# Side-chain substitutions in a minibinder against a MarR-family regulator

The site on this bacterial MarR-family transcriptional regulator, a DNA-binding protein, posed a mixed chemical problem. Its helices and strands presented nonpolar side chains interspersed with polar ones, while the adjoining loops exposed backbone groups and arginines. A binder had to cover the greasy surface without stranding polar or charged groups away from water.

Target sequence: MDHIDQILAQWQRERPELDAWPMAPIGRMYRLFNYLAGDIEAVHKQGGLTTGEFDVLATLRRSGAPFRLTPTLLFQTAMLSSGAMTNRLNQLEKRGLITRLPAEDDRRSLLVQLTDTGQELIDNMVEVHLEKERELLSALSTEEQETLNHLLKKWLRSFE

Starting minibinder, 88 residues: SVTAKEKREASKIAELVAMAEFEIQFFEEYYKERIAKGEDVEKSAAKLAYFEEKKEALKEIVEKLLDEDAELFADNEEQLKKTLEKLN

Co-folded model of the target and the binder:
Amino acid sequence: MDHIDQILAQWQRERPELDAWPMAPIGRMYRLFNYLAGDIEAVHKQGGLTTGEFDVLATLRRSGAPFRLTPTLLFQTAMLSSGAMTNRLNQLEKRGLITRLPAEDDRRSLLVQLTDTGQELIDNMVEVHLEKERELLSALSTEEQETLNHLLKKWLRSFE
Amino acid sequence: SVTAKEKREASKIAELVAMAEFEIQFFEEYYKERIAKGEDVEKSAAKLAYFEEKKEALKEIVEKLLDEDAELFADNEEQLKKTLEKLN
């Protein structure tokens, strides 16, 4: 019996007419998110980055050489769609991890590009990040991880 | 009242507006510097004028979002005000 099971038992006693079962999966998702986010943020902090800054570098890196995108495309292809993209870009540029340049073709489009230093940092950090993710998933068998991912994909589709 | 979907769309719009300001700021600085260095002065001045026009158009858009669409953008007010300050 975990913490969520205890919460459901309390509701069963206090309001037996309520079907509180939906709290079970949703409550567990909230608790899991907090643990996962904390551990993942700690990994990014070890590399001197916020999670949002890590996401920017990773997005540029996976876009393929020469690792440059317009700010709009960067926003559209990042894993996290939270605000403050321009603040992240400003901070990363101050650290020499990205640079800004005009697109050669029309000189009306801004490009954001990884520097050599930025590429080296993200290549190292993505390995550490993935090792942490494997560790965080290790309570589940490979088959359980595959089932979970399928169900999460289905669920996200209803919002996206 | 404003739905969760509408709030998510408003946040996307506020971010796109901030990115447009980010681009304008870069190109205004870039072309002003080229003019100061005497590099392609006529073309650089034309490009600078283009971004100054975009800047004024974007100011009007942000002002309308803050005034006419204030309820829709209530959660984005501080971000939009910062963007407007950068455009001034």

All structures and effects on binding described here were computed, and none was measured in an experiment. In the starting model, helix 1 of the binder ran across the site and helix 2 lay beside target R108. Each variant was built on the running best and compared with it.

## E15H

Predicted binding was far weaker with E15H, in helix 1, and the starting design remained the running best. Binder E15 had rested against target F75 and G83 and hydrogen-bonded to the backbone of A84. The variant could not be placed reliably on the target, so its contacts were unknown. Histidine, shorter in reach and mostly neutral, may have been a poor replacement for a carboxylate at this loop.

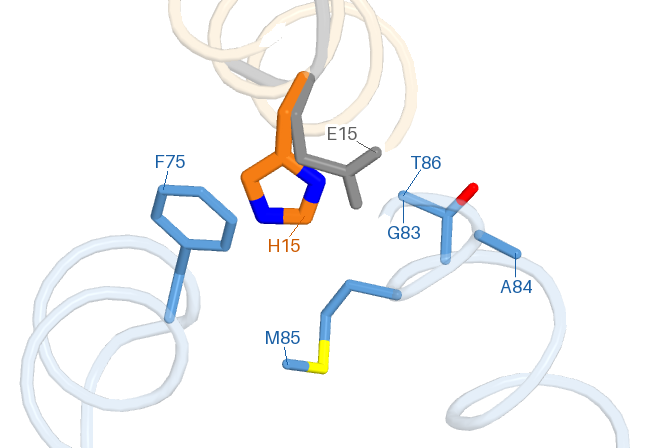
E15H laid onto the earlier design's pose, with the old side chain in gray, the new one in orange and target residues, including F75, G83 and A84, in blue. Throughout, dashed lines are the polar contacts of just the one model drawn; the text follows the consensus of the predictions, so the two can differ.

## K47D

The helix 2 substitution K47D came out far ahead in the prediction and became the running best. The lysine had put a positive charge near target R108, whereas aspartate lay against target R107 and R108 and formed salt bridges with them. Target R107 also gained a salt bridge with binder D40 and contact with binder Y31. Reversing the charge probably turned repulsion into attraction and helped settle the arginine loop against the binder.

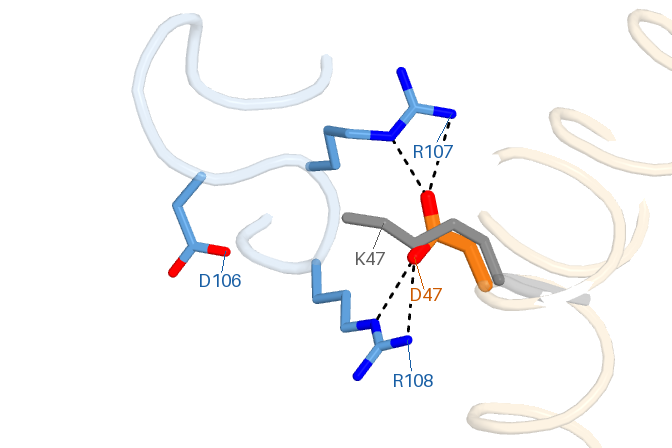
K47D beside target D106, R107 and R108.

## F51W

F51W, also in helix 2, ranked far lower and was not kept. Either ring contacted target R108, but in the variant target R107 lost its salt bridge with binder D47 and its contact with binder Y31. The larger indole may have disturbed the seating of the loop.

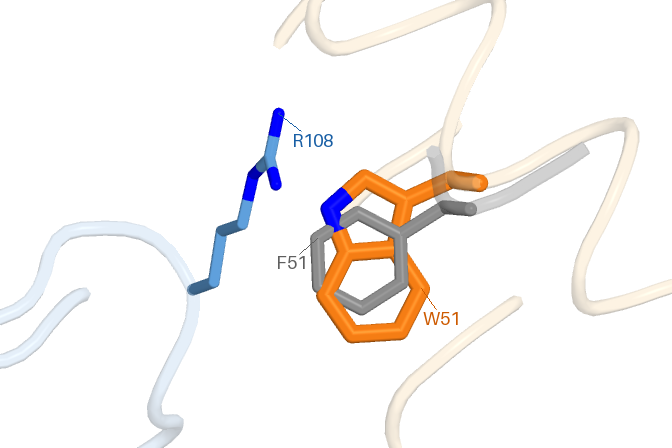
F51W beside target R108.

## M19V

Predicted affinity was essentially unchanged by M19V in helix 1, and methionine was retained. It had reached target P71, F75 and M85, while the shorter valine reached only P71. The contacts alone did not explain why this loss carried no clear cost.

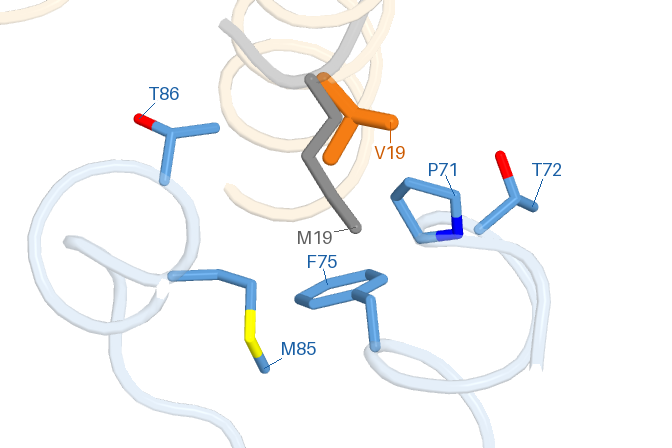
M19V with target P71, T72, F75, M85 and T86.

## L16G

With L16G in helix 1, the variant ranked about level with the running best, which stayed in place. Leucine had only grazed target T72 and F75, and glycine made no lasting contact. Nearby, binder M19 exchanged target F75 for L89, and binder F22 left target P71 and gained a backbone hydrogen bond to target R100. The leucine apparently contributed little.

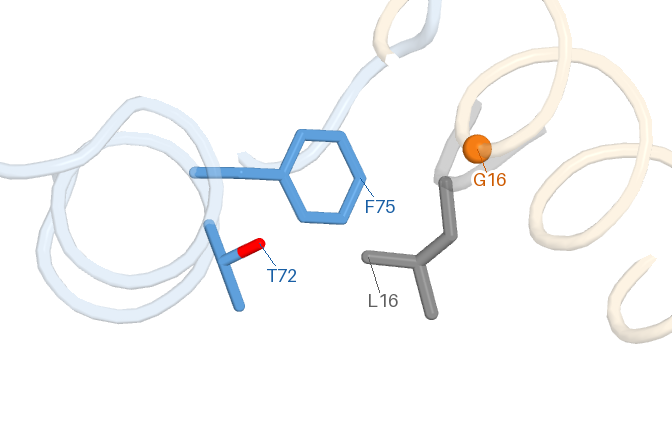
L16G near target T72 and F75.

## F26Q

The F26Q variant was expected to be a far weaker binder and was set aside. From helix 1, the phenylalanine had covered target R100, L101, P102 and L110. Glutamine instead touched target P71 and hydrogen-bonded to T86 and R100 in a shifted pose. Binder E23 and Q25 also found new hydrogen bonds, but binder E15 lost its hold on the backbone of target A84 and M85. The new polar contacts seemingly could not replace a broad ring lying across the target's strands.

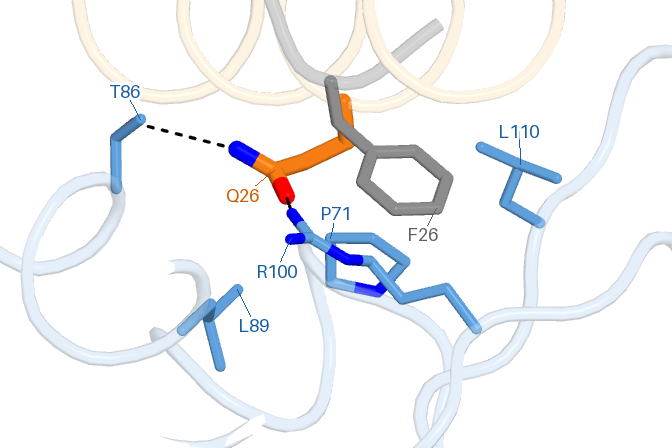
F26Q with target P71, T86, R100 and L110, the old binder laid onto the new pose.

## Q25W

Predicted affinity fell with Q25W in helix 1, so glutamine stayed. Its amide had hydrogen-bonded to target R100, which tryptophan merely brushed. The substitution probably gave up a useful polar partner for the arginine without burying much surface in return.

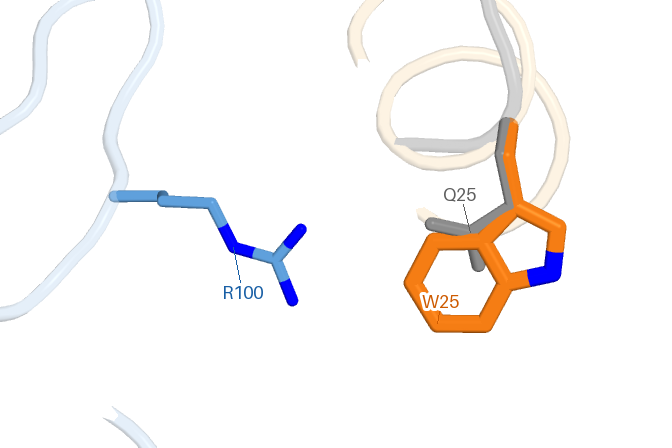
Q25W beside target R100.

## D47E

D47E came out behind in the prediction and was not carried forward. Glutamate kept the salt bridge to target R108 but not the one to R107, and it no longer nestled against either arginine. Binder Y31 and D40 also lost their contacts with target R107, and binder E15 lost contact with target M85. Because the charge was unchanged, the extra methylene probably placed the carboxylate less suitably.

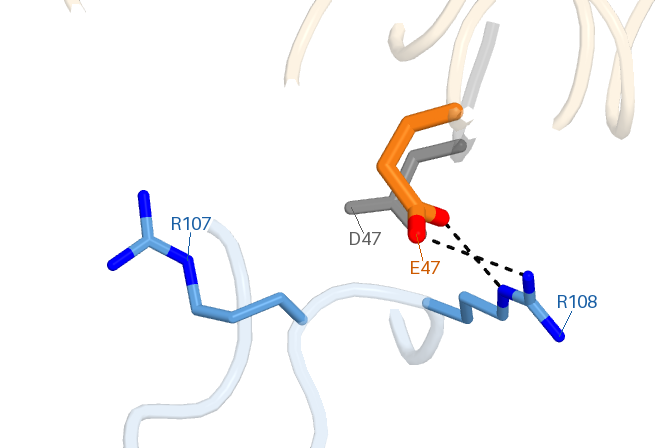
D47E with target R107 and R108.

## D47E and F51A

Together, D47E and F51A ranked far lower, and neither was kept. Binder E47 again paired with target R108 alone, and binder Y31 and D40 again let go of target R107. Alanine lost the contact that binder F51 had made with target R108. The drop exceeded that for D47E alone, suggesting that the phenyl ring gave the arginine useful support.

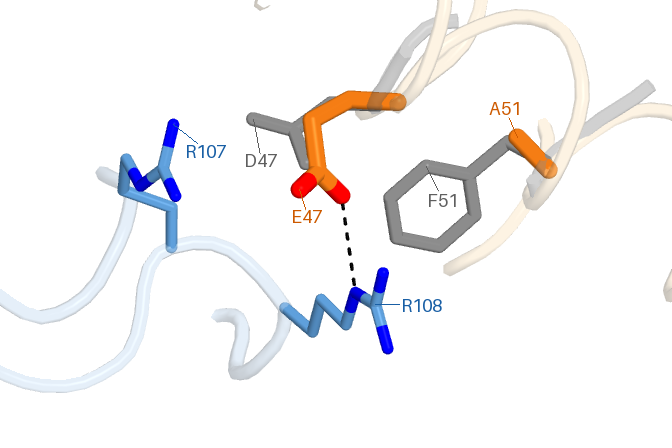
D47E and F51A with target R107 and R108.

## M19I

Predicted affinity rose with M19I, which joined K47D in the running best. Isoleucine kept methionine's contacts with target P71 and F75, although both it and binder E15 lost their packing against target M85. The contacts therefore did not account for the gain. One possibility was that isoleucine, less flexible than methionine and larger than valine, filled the space at a lower cost in mobility.

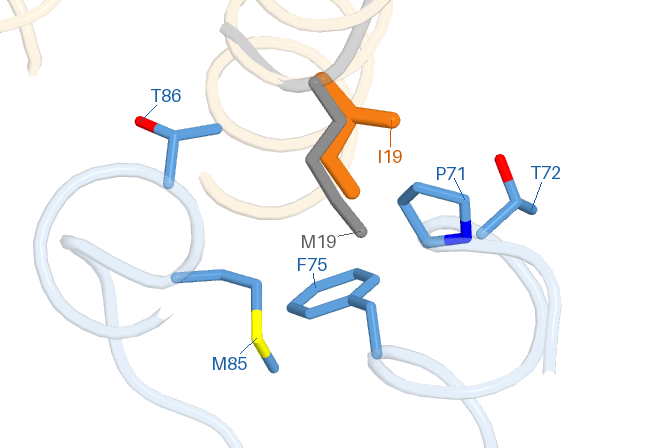
M19I with target P71, T72, F75, M85 and T86.

## E23D and F26M

The helix 1 pair E23D and F26M came out far behind in the prediction and was dropped. Binder E23 had lain along target P71 and L110, whereas the shorter aspartate scarcely reached P71. Methionine kept target R100 and L110 but lost L101 and P102, and binder F27 lost target R107. Both substitutions reduced coverage of the site, and their shares of the decline could not be separated.

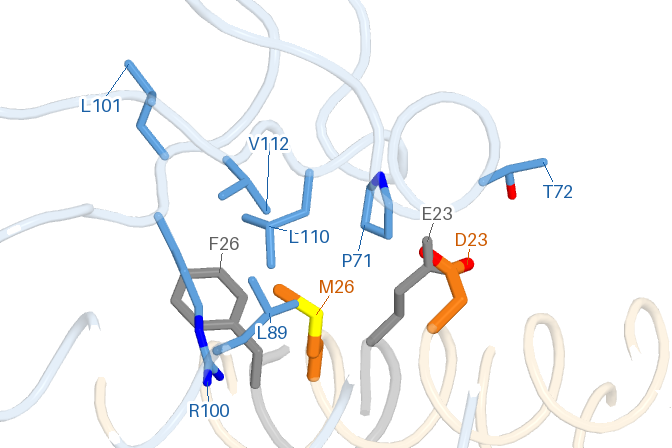
E23D and F26M with target P71, R100, L101 and L110.

## F22L and F27V

Predicted binding was much weaker with F22L and F27V in helix 1, leaving the running best unchanged. Binder F22 had sat among target P71, T86, L89, R100 and L110, of which leucine kept only T86. Binder F27 had spanned target P102 and R107 through L110, of which valine kept only L110. The pose shifted, and binder E15 lost its hydrogen bonds to the target backbone. One or both rings probably held the helix in register.

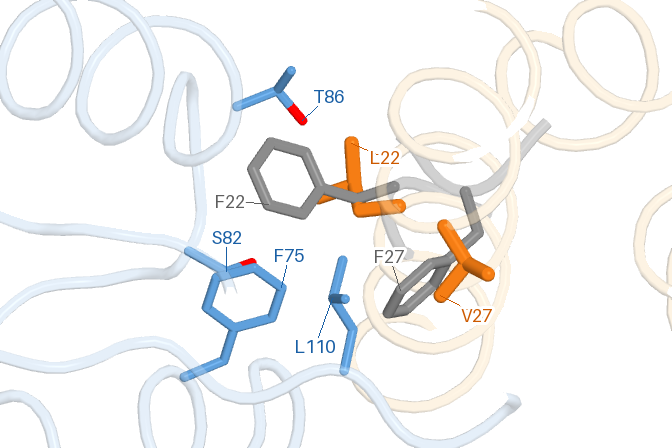
F22L and F27V with target F75, S82, T86 and L110, the old binder laid onto the new pose.

## L16Y and F22Y

The variant carrying L16Y and F22Y ranked higher and became the running best. Binder L16 by now rested on target F75, and tyrosine preserved that contact while adding a hydrogen bond to target Q76. Binder Y22 kept all the partners of the phenylalanine, and binder I19 gained contact with target M85. Tyrosine may have suited these partly polar surroundings by combining a ring with a hydroxyl, but neither substitution was tested alone.

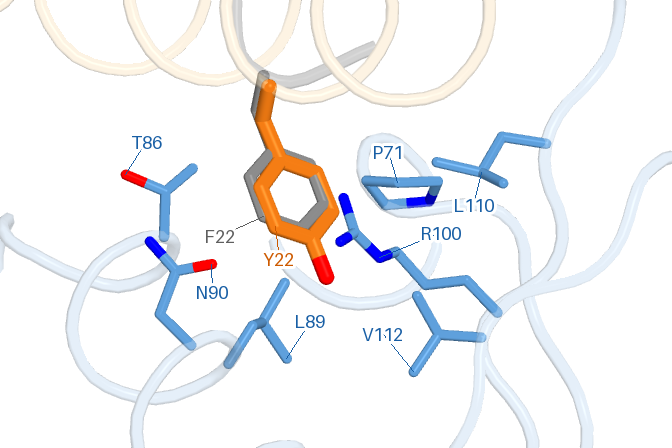
F22Y among target P71, T86, L89, N90, R100 and L110.

## D47Q

With D47Q, the design was expected to be a weaker binder, and aspartate was retained. Glutamine touched and hydrogen-bonded to target R108, but the salt bridges to R107 and R108 were gone. Although binder Y30 gained a hydrogen bond to target R107, binder Y31 and D40 lost their contacts with it, and binder I19 lost target M85. A neutral amide appeared less able than aspartate to organize this positive loop.

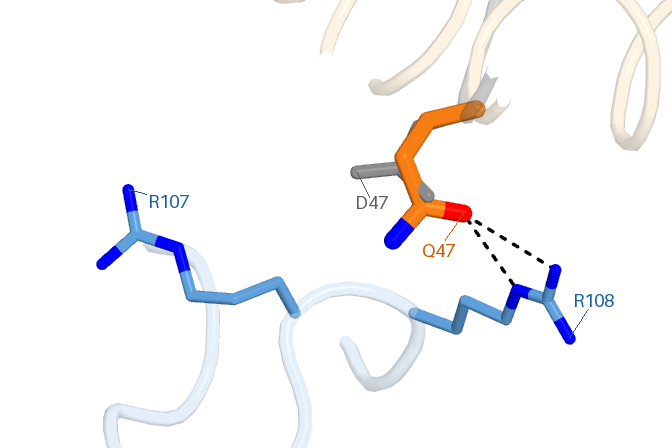
D47Q with target R107 and R108.

## K43E

K43E, in helix 2, left predicted binding about the same and was not adopted. Lysine had made only glancing contact with target R107, while glutamate formed a salt bridge with it. That arginine was already paired with binder D40 and D47, so another acid may have had little to add.

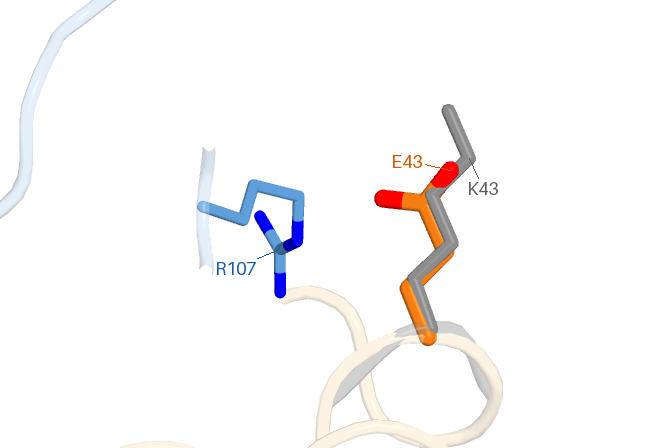
K43E beside target R107.

## I19W and E23I

Predicted affinity fell when I19W was combined with E23I, and the pair was not kept. Tryptophan left target P71 but spread over L74, F75, A78, M79, M85, T86 and L89. Isoleucine at binder position 23 kept target L110 and lost P71. Meanwhile, binder E15 lost target F75 and its hydrogen bond to the A84 backbone, and binder Y16 lost its bond to target Q76. The wider nonpolar contact may have come at the expense of neighboring polar interactions, though either substitution could have been responsible.

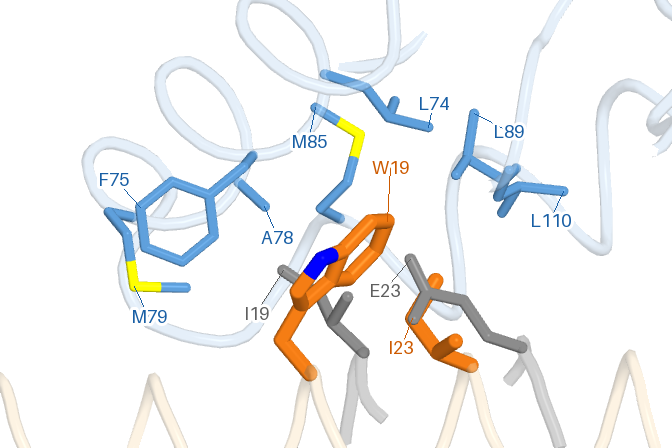
I19W and E23I with target L74, F75, A78, M79, M85, L89 and L110.

## Y16F and Y22I

The combination of Y16F and Y22I ranked far lower and was set aside. Unlike the tyrosine, binder F16 held neither target F75 nor Q76. Binder I22 kept target T86 and L89 but exchanged P71, R100 and L110 for F75 and M85. Binder A18, I19 and E21 picked up new contacts, while binder E15 lost target G83 and A84. Removing the ring that linked the target's helices and strands was a plausible cause, but its effect was not isolated from that of Y16F.

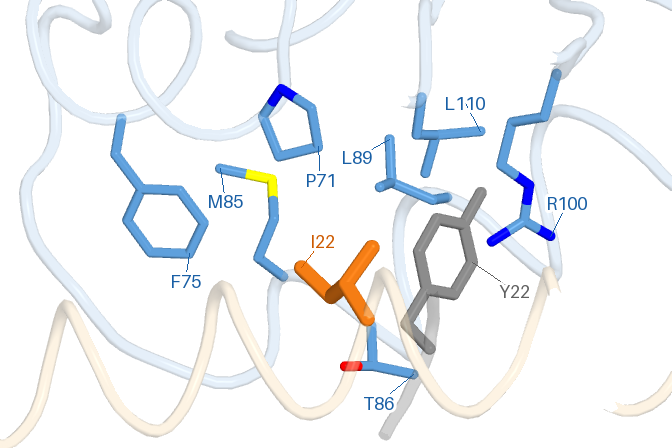
Y22I with target P71, F75, M85, T86, L89, R100 and L110.

## The final design: L16Y, M19I, F22Y and K47D

The best design overall carried L16Y, M19I, F22Y and K47D. It ranked far higher than the start, and its interface was predicted with confidence.

Final sequence: SVTAKEKREASKIAEYVAIAEYEIQFFEEYYKERIAKGEDVEKSAADLAYFEEKKEALKEIVEKLLDEDAELFADNEEQLKKTLEKLN

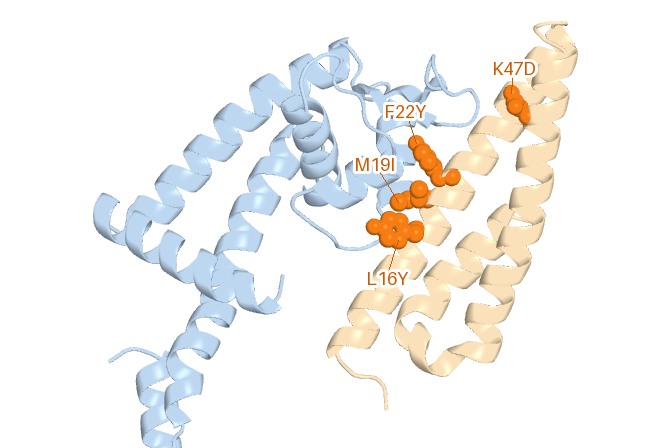
The final complex, with the target in pale blue, the binder in pale orange and the side chains that differ from the start as orange spheres.

The predictions favored an aromatic core on binder helix 1, with Y22 bridging the target's helices and strands, F26 covering the strands and F27 reaching the arginine loop. Every variant that removed one of these rings ranked far lower, although only position 26 was changed alone. Around that core, they favored glutamate at binder position 15 against the backbone of target A84 and M85, isoleucine at binder position 19 against target P71 and F75, and glutamine over tryptophan at binder position 25. Binder position 16 tolerated glycine, and tyrosine there was favored in combination with Y22.

At target R107 and R108, the predictions favored a short acid at binder position 47, supported by binder D40 and Y31 and by a phenyl ring at binder position 51. They disfavored a positive, neutral or longer side chain in place of that aspartate, a larger ring at position 51, and new contacts that came with the loss of the hydrogen bonds from binder E15 to the target backbone.